Scientist: The target is an archaeal protein with a cro/C1-type helix-turn-helix domain, and the binder is a nanobody.

Target sequence: MISKKESYDYVAAKFIPIVRSKAAMVLFSEYGLTQQSISKMLGVSQAEVSKYLSGKGTKDEGIKISDRDIEAFAQSIVIKDEYNAQKIVCGICPKGASKSCHIMIK

Starting nanobody: QVQLQESGGGLVQAGGSLRLSCAASAAITRFLAVGWYRQAPGKERAAAAAAMKGGNTYAADSVKGRFTISRDNAKNTVYLQMNSLKPEDTAVYYCAAEVDVDSPSPYWGQGTQVTVSS

Predicted structure:
């Protein structure tokens, strides 16, 4: 019953924003990066980063992502390992091996 | 402006161990990450292991459980302990430092050859 379009919409609208929000908090708190730097690293607007850091991020609608996985994603972003960053996201995506998860890094 | 000097490379038999060192000209506690990339013959340079500013470490899947990164902040030195070496680990190992996200590239060391014979 789940179409390819529904998986894409879910990943883009629900999952990816949660990953970005949690990663932004790690990059800010652990790495001491400015909101401007985080914006560049995550490929989102500075306004979006500000929203994430103020606690106005996306709601957690039953999506559980471990601190370990978010930490590993943030590490991959810092060292510019795009392949590993994408691999981590795809491994924790609620849609599993869905091809829709590969779009987050771009 | 950051200089990185590697040492400890060489020839070792499969199953053996080596320890690489990377001495930095600046406080490594300032870096976002400092660690090791490697380039095997005919392959692209790839991240192997790094010490991250937040206190955690990064390791590629191919080296997890075999390579351990550590640091001596007082000496501005990072170490890569390489155990259970395989011929596939043969590569030039480069120390690299990510200092600032706005820099166009990390700072690189000169590289040290590690050769693992069977």
């Amino acid at each position: 019953m789940i179409s390819k379009k529904e998986s894409y919409d879910y990943v883009a609208a629900k999952f990816i924003p949660i990953v970005r929000s949690k990663a932004a908090m790690v990059l800010f708190s652990e790495y001491g990066l400015t909101q401007q730097s985080i914006s560049k690293m995550l490929g989102v607007s500075q306004a979006e980063v500000s929203k994430y850091l103020s606690g106005k991020g996306t709601k957690d609608e039953g999506i559980k992502i471990s601190d370990r996985d978010i930490e590993a994603f943030a590490q991959s972003i810092v060292i510019k390992d795009e392949y590993n960053a994408q691999k981590i996201v795809c491994g924790i995506c609620p849609k599993g091996a869905s091809k829709s998860c590969h779009i987050m890094i771009k | 402006q950051v200089q990185l000097q590697e040492s400890g490379g060489g020839l070792v038999q499969a199953g053996g161990s080596l320890r690489l060192s990377c001495a930095a000209s600046a406080a490594i506690t300032r870096f976002l990450a400092v660690g090791w990339y490697r380039q095997a013959p005919g392959k692209e340079r790839a991240a192997a292991a790094a010490a991250m500013k937040g206190g955690n470490t990064y390791a590629a899947d191919s080296v997890k459980g075999r390579f351990t990164i550590s640091r001596d902040n007082a000496k501005n030195t990072v170490y890569l302990q390489m155990n259970s070496l395989k011929p596939e680990d043969t590569a030039v190992y480069y120390c690299a430092a990510e200092v600032d996200v706005d820099s166009p590239s990390p700072y690189w060391g000169q590289g040290t050859q590690v050769t693992v014979s069977s």

What is the site like?

Colleague: It is largely helical, with target Y31, L33, M41, V78 and I79 offering hydrophobic surface, and K40 and K80 positive charge. Numbering runs sequentially along each chain, not by an antibody scheme. All structures and binding effects here are computed, not measured.

Scientist: What does the nanobody change D102N do?

Colleague: D102, in CDR3, forms a salt bridge with target K40. Predicted binding is essentially unchanged, so the start remains the running best. Asparagine hydrogen-bonds to K40, and binder V101 gains contact with target L33, suggesting that the charge is dispensable.

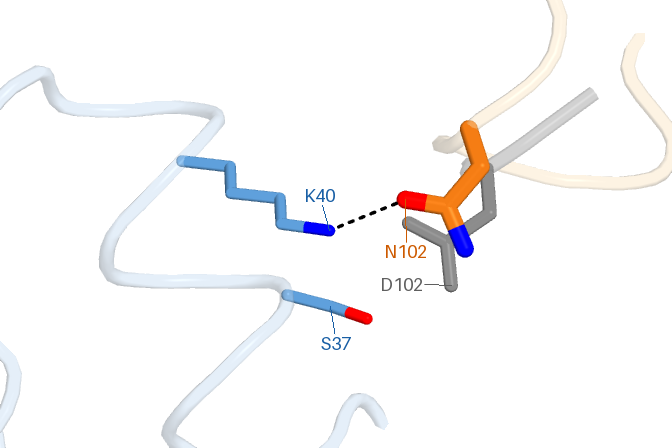
D102N beside target S37 and K40, with the old side chain gray, the new one orange and target residues blue. Here and below, any dashes link polar atoms that lie close in one sampled model; the description keeps to bonds found in a majority of the models.

Scientist: And L32D+D102E?

Colleague: L32, in CDR1, rests against target L33, while D102 pairs with target K40. The predicted loss is large, and no reliable pose emerges. Placing a charge against leucine may be costly, though the longer acid at 102 could contribute.

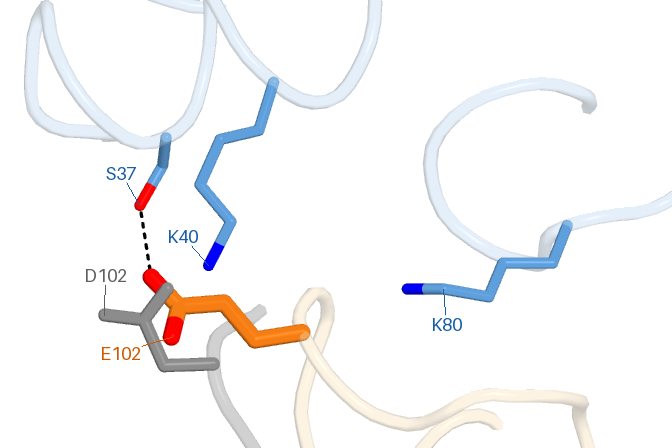
D102E with target S37, K40 and K80.

Scientist: What about T57F+D102T?

Colleague: T57, in CDR2, hydrogen-bonds through its backbone to target Q75, and D102 has its salt bridge. This step ranks about level, so neither change is kept. F57 only grazes Q75, and T102 grazes target S37 and K40. New packing of binder V101 against target L33 may compensate.

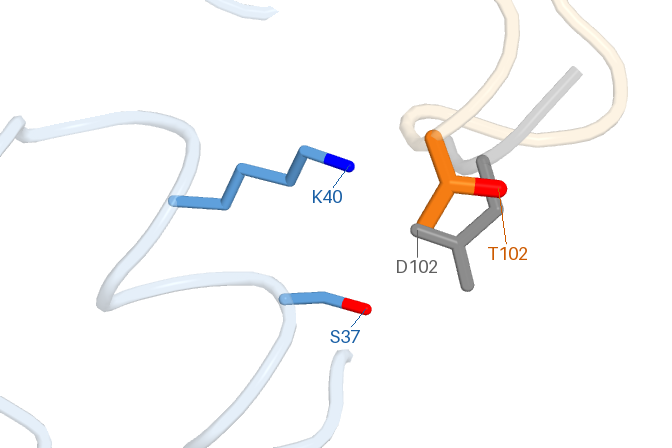
D102T with target S37 and K40.

Scientist: How does N56G+S103D fare?

Colleague: N56, in CDR2, hydrogen-bonds to target E71; S103, in CDR3, has no steady partner. Predicted binding is improved, making this the running best. The pose shifts: D103 makes a backbone hydrogen bond with target K80, G56 brushes target Q75, and binder T57 loses its bond. Glycine's flexibility or an acid near lysine could help, but their effects cannot be separated.

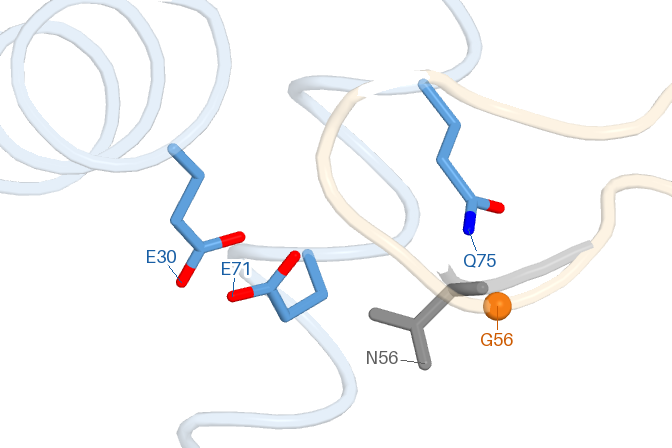
N56G with target E30, E71 and Q75.

Scientist: From there, what does G54L+G56H do?

Colleague: Both CDR2 glycines touch the target lightly, G54 at E30 and Y31, G56 at Q75. Computed binding goes down sharply, leaving no dependable pose. The larger side chains may crowd the site or restrict the loop's turn.

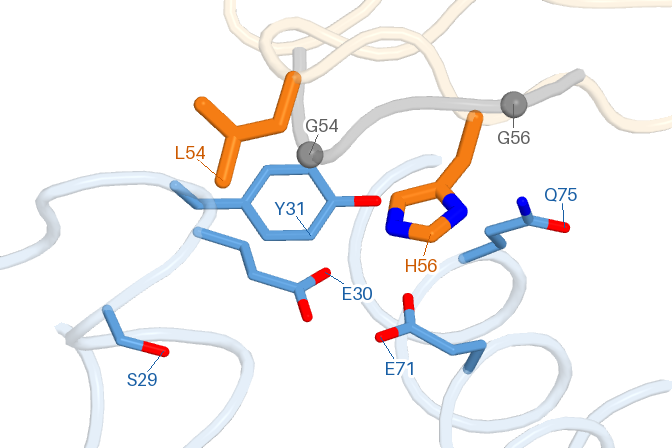
G54L+G56H overlaid on the earlier pose, near target E30, Y31, E71 and Q75.

Scientist: And M52I+D102E?

Colleague: M52, in CDR2, nestles among target Y31, Q75, V78 and I79, and D102 pairs with target K40. The variant ranks far lower, and its placement is uncertain. Branched isoleucine may fit poorly, but D102E has now appeared in two losing pairs and is also suspect.

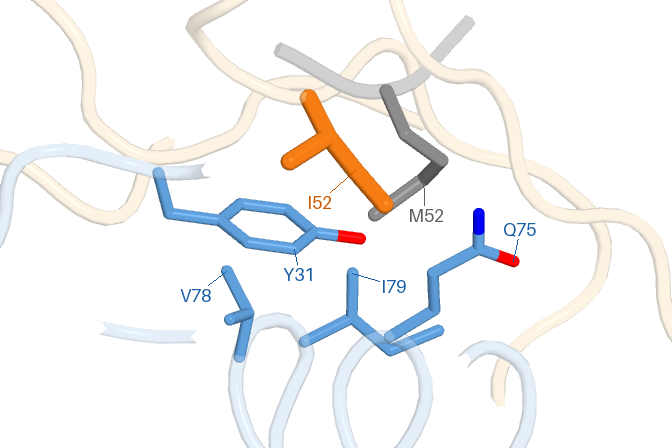
M52I among target Y31, Q75, V78 and I79.

Scientist: What happens with K53F alone?

Colleague: K53, in CDR2, lies against target Y31. This brings a large predicted loss, without a trustworthy pose. Lysine's flexible chain perhaps follows the tyrosine surface in a way a rigid ring cannot.

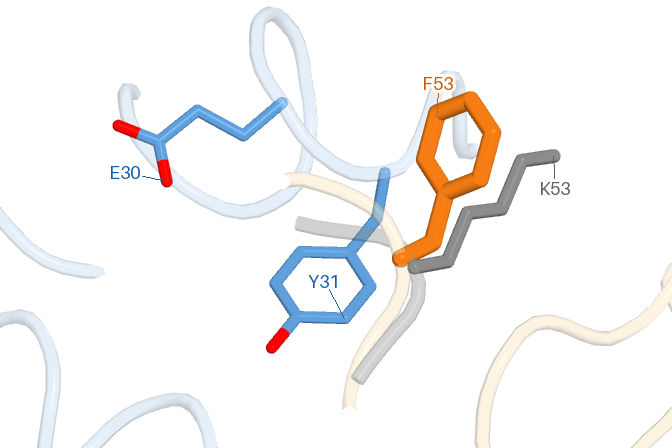
K53F overlaid on the earlier pose, beside target E30 and Y31.

Scientist: How about M52P+G56S?

Colleague: M52 fills the patch around target Y31 and I79, while G56 skims target Q75. Predicted binding is greatly reduced, and no clear pose results. Proline probably cannot match methionine's reach and may distort CDR2, though serine could share the blame.

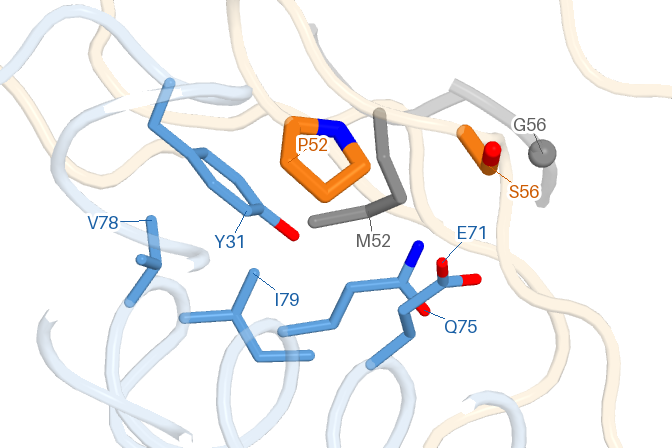
M52P+G56S with target Y31, E71, Q75, V78 and I79.

Scientist: And G54R+S105N?

Colleague: G54 lightly touches target E30 and Y31, as S105, in CDR3, does target K80. This step ranks far lower, with no settled pose. Arginine may be too bulky at 54, but its effect is not isolated.

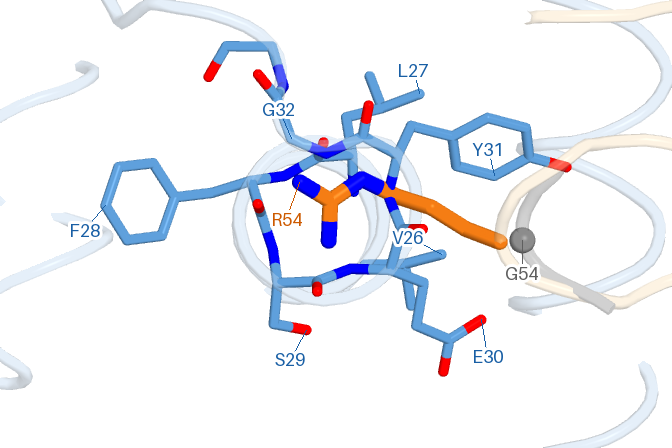
G54R overlaid on the earlier pose, along target V26 through L33.

Scientist: What does G54P do?

Colleague: It replaces that same glycine at the edge of target E30 and Y31. Computed binding goes up, and G54P joins the running best. The pose shifts, and proline packs against both residues. Its compact ring plausibly adds contact and steadies the loop where leucine or arginine may not fit.

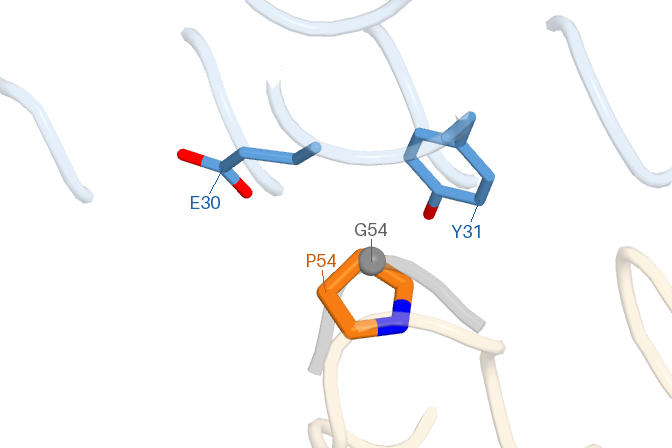
G54P beside target E30 and Y31.

Scientist: What about A50W+M52W?

Colleague: A50, in CDR2, just reaches target I79, and M52 occupies the adjoining hydrophobic patch. There is a large predicted loss and no credible pose. Two tryptophans may exceed the available space.

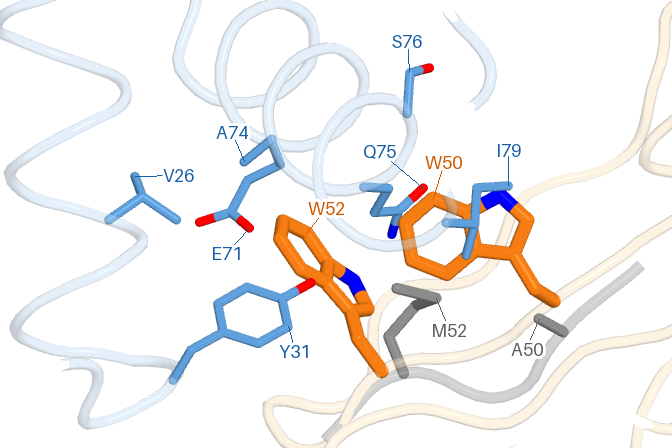
A50W+M52W overlaid on the earlier pose, near target Y31, Q75 and I79.

Scientist: And A50M+Y58R?

Colleague: A50 skims target I79; Y58, also in CDR2, packs against target Q75 and I79 and hydrogen-bonds to D81. Computed binding falls steeply. The nanobody sits differently, with M50 on target F28 and R58 against target M25, F28 and L53, bonding to that leucine's backbone. These contacts apparently cannot replace the original fit.

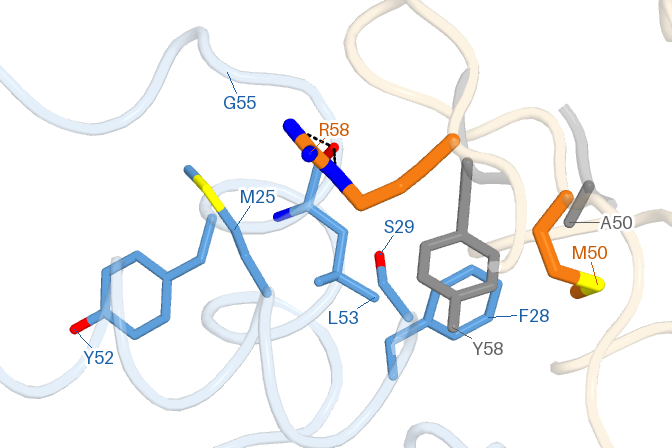
A50M+Y58R near target M25, F28 and L53, with the old binder overlaid on the new pose.

Scientist: How does T57S+D102H do?

Colleague: In the running best, T57 again has its backbone bond to target Q75, and D102 pairs with target K40. Predicted binding is much reduced, with the pose unresolved. Since asparagine and threonine are tolerated at 102, lost charge alone seems insufficient; histidine's shape or the serine may matter.

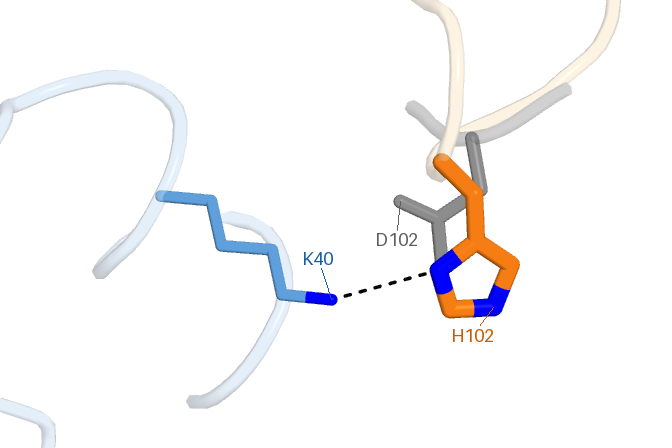
D102H beside target K40.

Scientist: What about Y58H by itself?

Colleague: Y58 lies on target Q75 and I79 and bonds to D81. The variant ranks far lower and cannot be placed reliably. The smaller, more polar ring probably offers less packing and less reach.

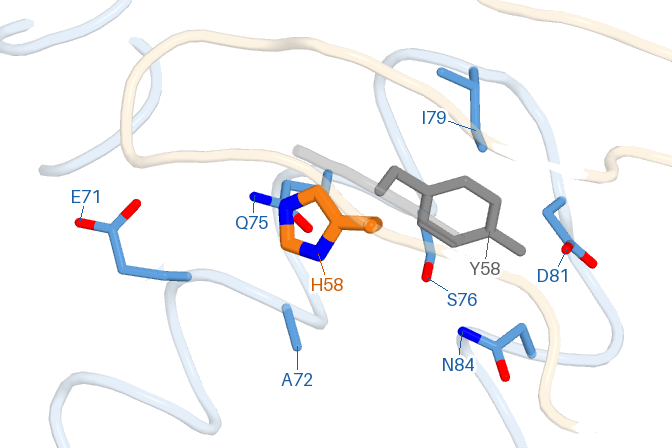
Y58H overlaid on the earlier pose, near target Q75, I79 and D81.

Scientist: And M52F+P104V?

Colleague: M52 contacts target Y31, Q75, V78 and I79; P104, in CDR3, has no stable contact. The pair brings a predicted gain and becomes the running best. F52 keeps methionine's partners, and V104 brushes target K80. Binder framework Y37 loses its bond to target I79's backbone, and binder Y58 loses its I79 and D81 contacts. Phenylalanine may fill the patch better than isoleucine, proline or tryptophan, but removing P104 could also help by relaxing CDR3.

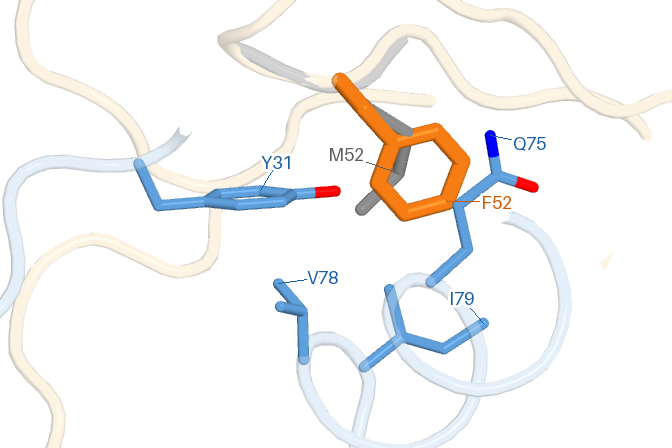
M52F among target Y31, Q75, V78 and I79.

Scientist: What does E98L+V101G do?

Colleague: Both sit in CDR3. E98 leans on target I79 and forms a salt bridge with K80, while V101 covers target L33, S37 and M41. Predicted binding is reduced, so the running best stands. In a shifted pose, L98 meets target V78, G101 makes a backbone bond with target S37, and binder D102 loses its salt bridge. Binder L32 and V104 gain packing on target Y31 and M41 respectively, and binder Y37 regains its bond. These additions seemingly cannot offset the lost salt bridges and valine packing.

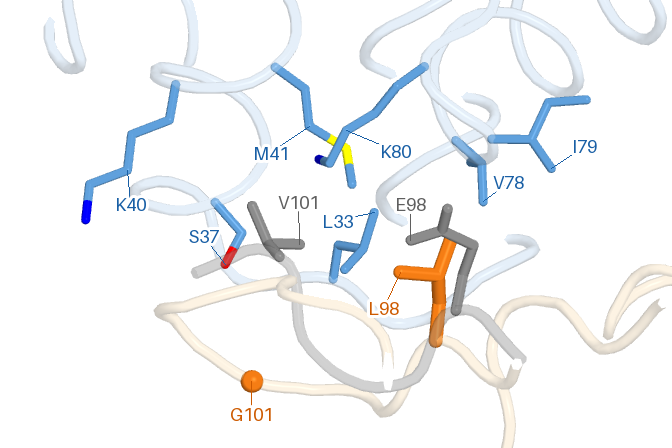
E98L+V101G with target L33, S37, M41, V78 and K80.

Scientist: Which design is best overall?

Colleague: The one carrying M52F+G54P+N56G+S103D+P104V. It ranks far higher than the start, with a confidently predicted interface.

Its sequence: QVQLQESGGGLVQAGGSLRLSCAASAAITRFLAVGWYRQAPGKERAAAAAAFKPGGTYAADSVKGRFTISRDNAKNTVYLQMNSLKPEDTAVYYCAAEVDVDDVSPYWGQGTQVTVSS

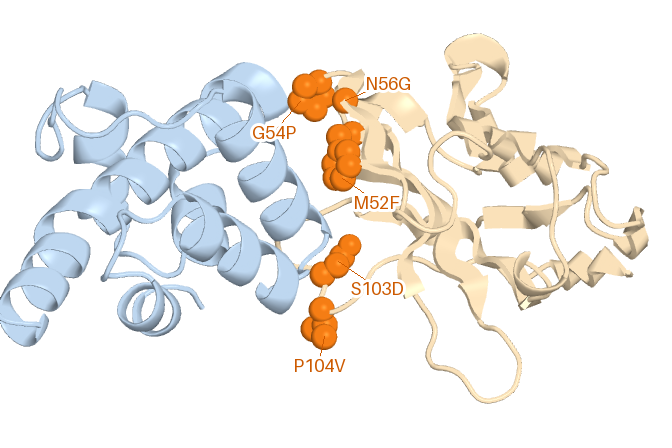
The whole final complex, with the target pale blue, the binder pale orange and side chains that differ from the start as orange spheres.

Scientist: So what does this target want from a binder?

Colleague: The predictions favor close hydrophobic packing flanked by acids. In CDR2, that means phenylalanine at 52 against target Y31, Q75, V78 and I79, lysine at 53 lying along Y31 and bonding to its backbone, and compact proline at 54 against target E30 and Y31. Binder L32 and V101 supply aliphatic cover for target L33, with V101 also reaching S37 and M41. Binder E98 and D102 pair with target K80 and K40 respectively, although asparagine serves about equally at 102. Binder G56, D103 and V104, like F52, are supported only as members of pairs.

The predictions argue directly against K53F and Y58H. Less certainly, because the changes come paired, they disfavor charge at 32, bulk at 50, long side chains at 54, isoleucine, proline or tryptophan at 52, glutamate or histidine at 102, and giving up E98 and V101 together.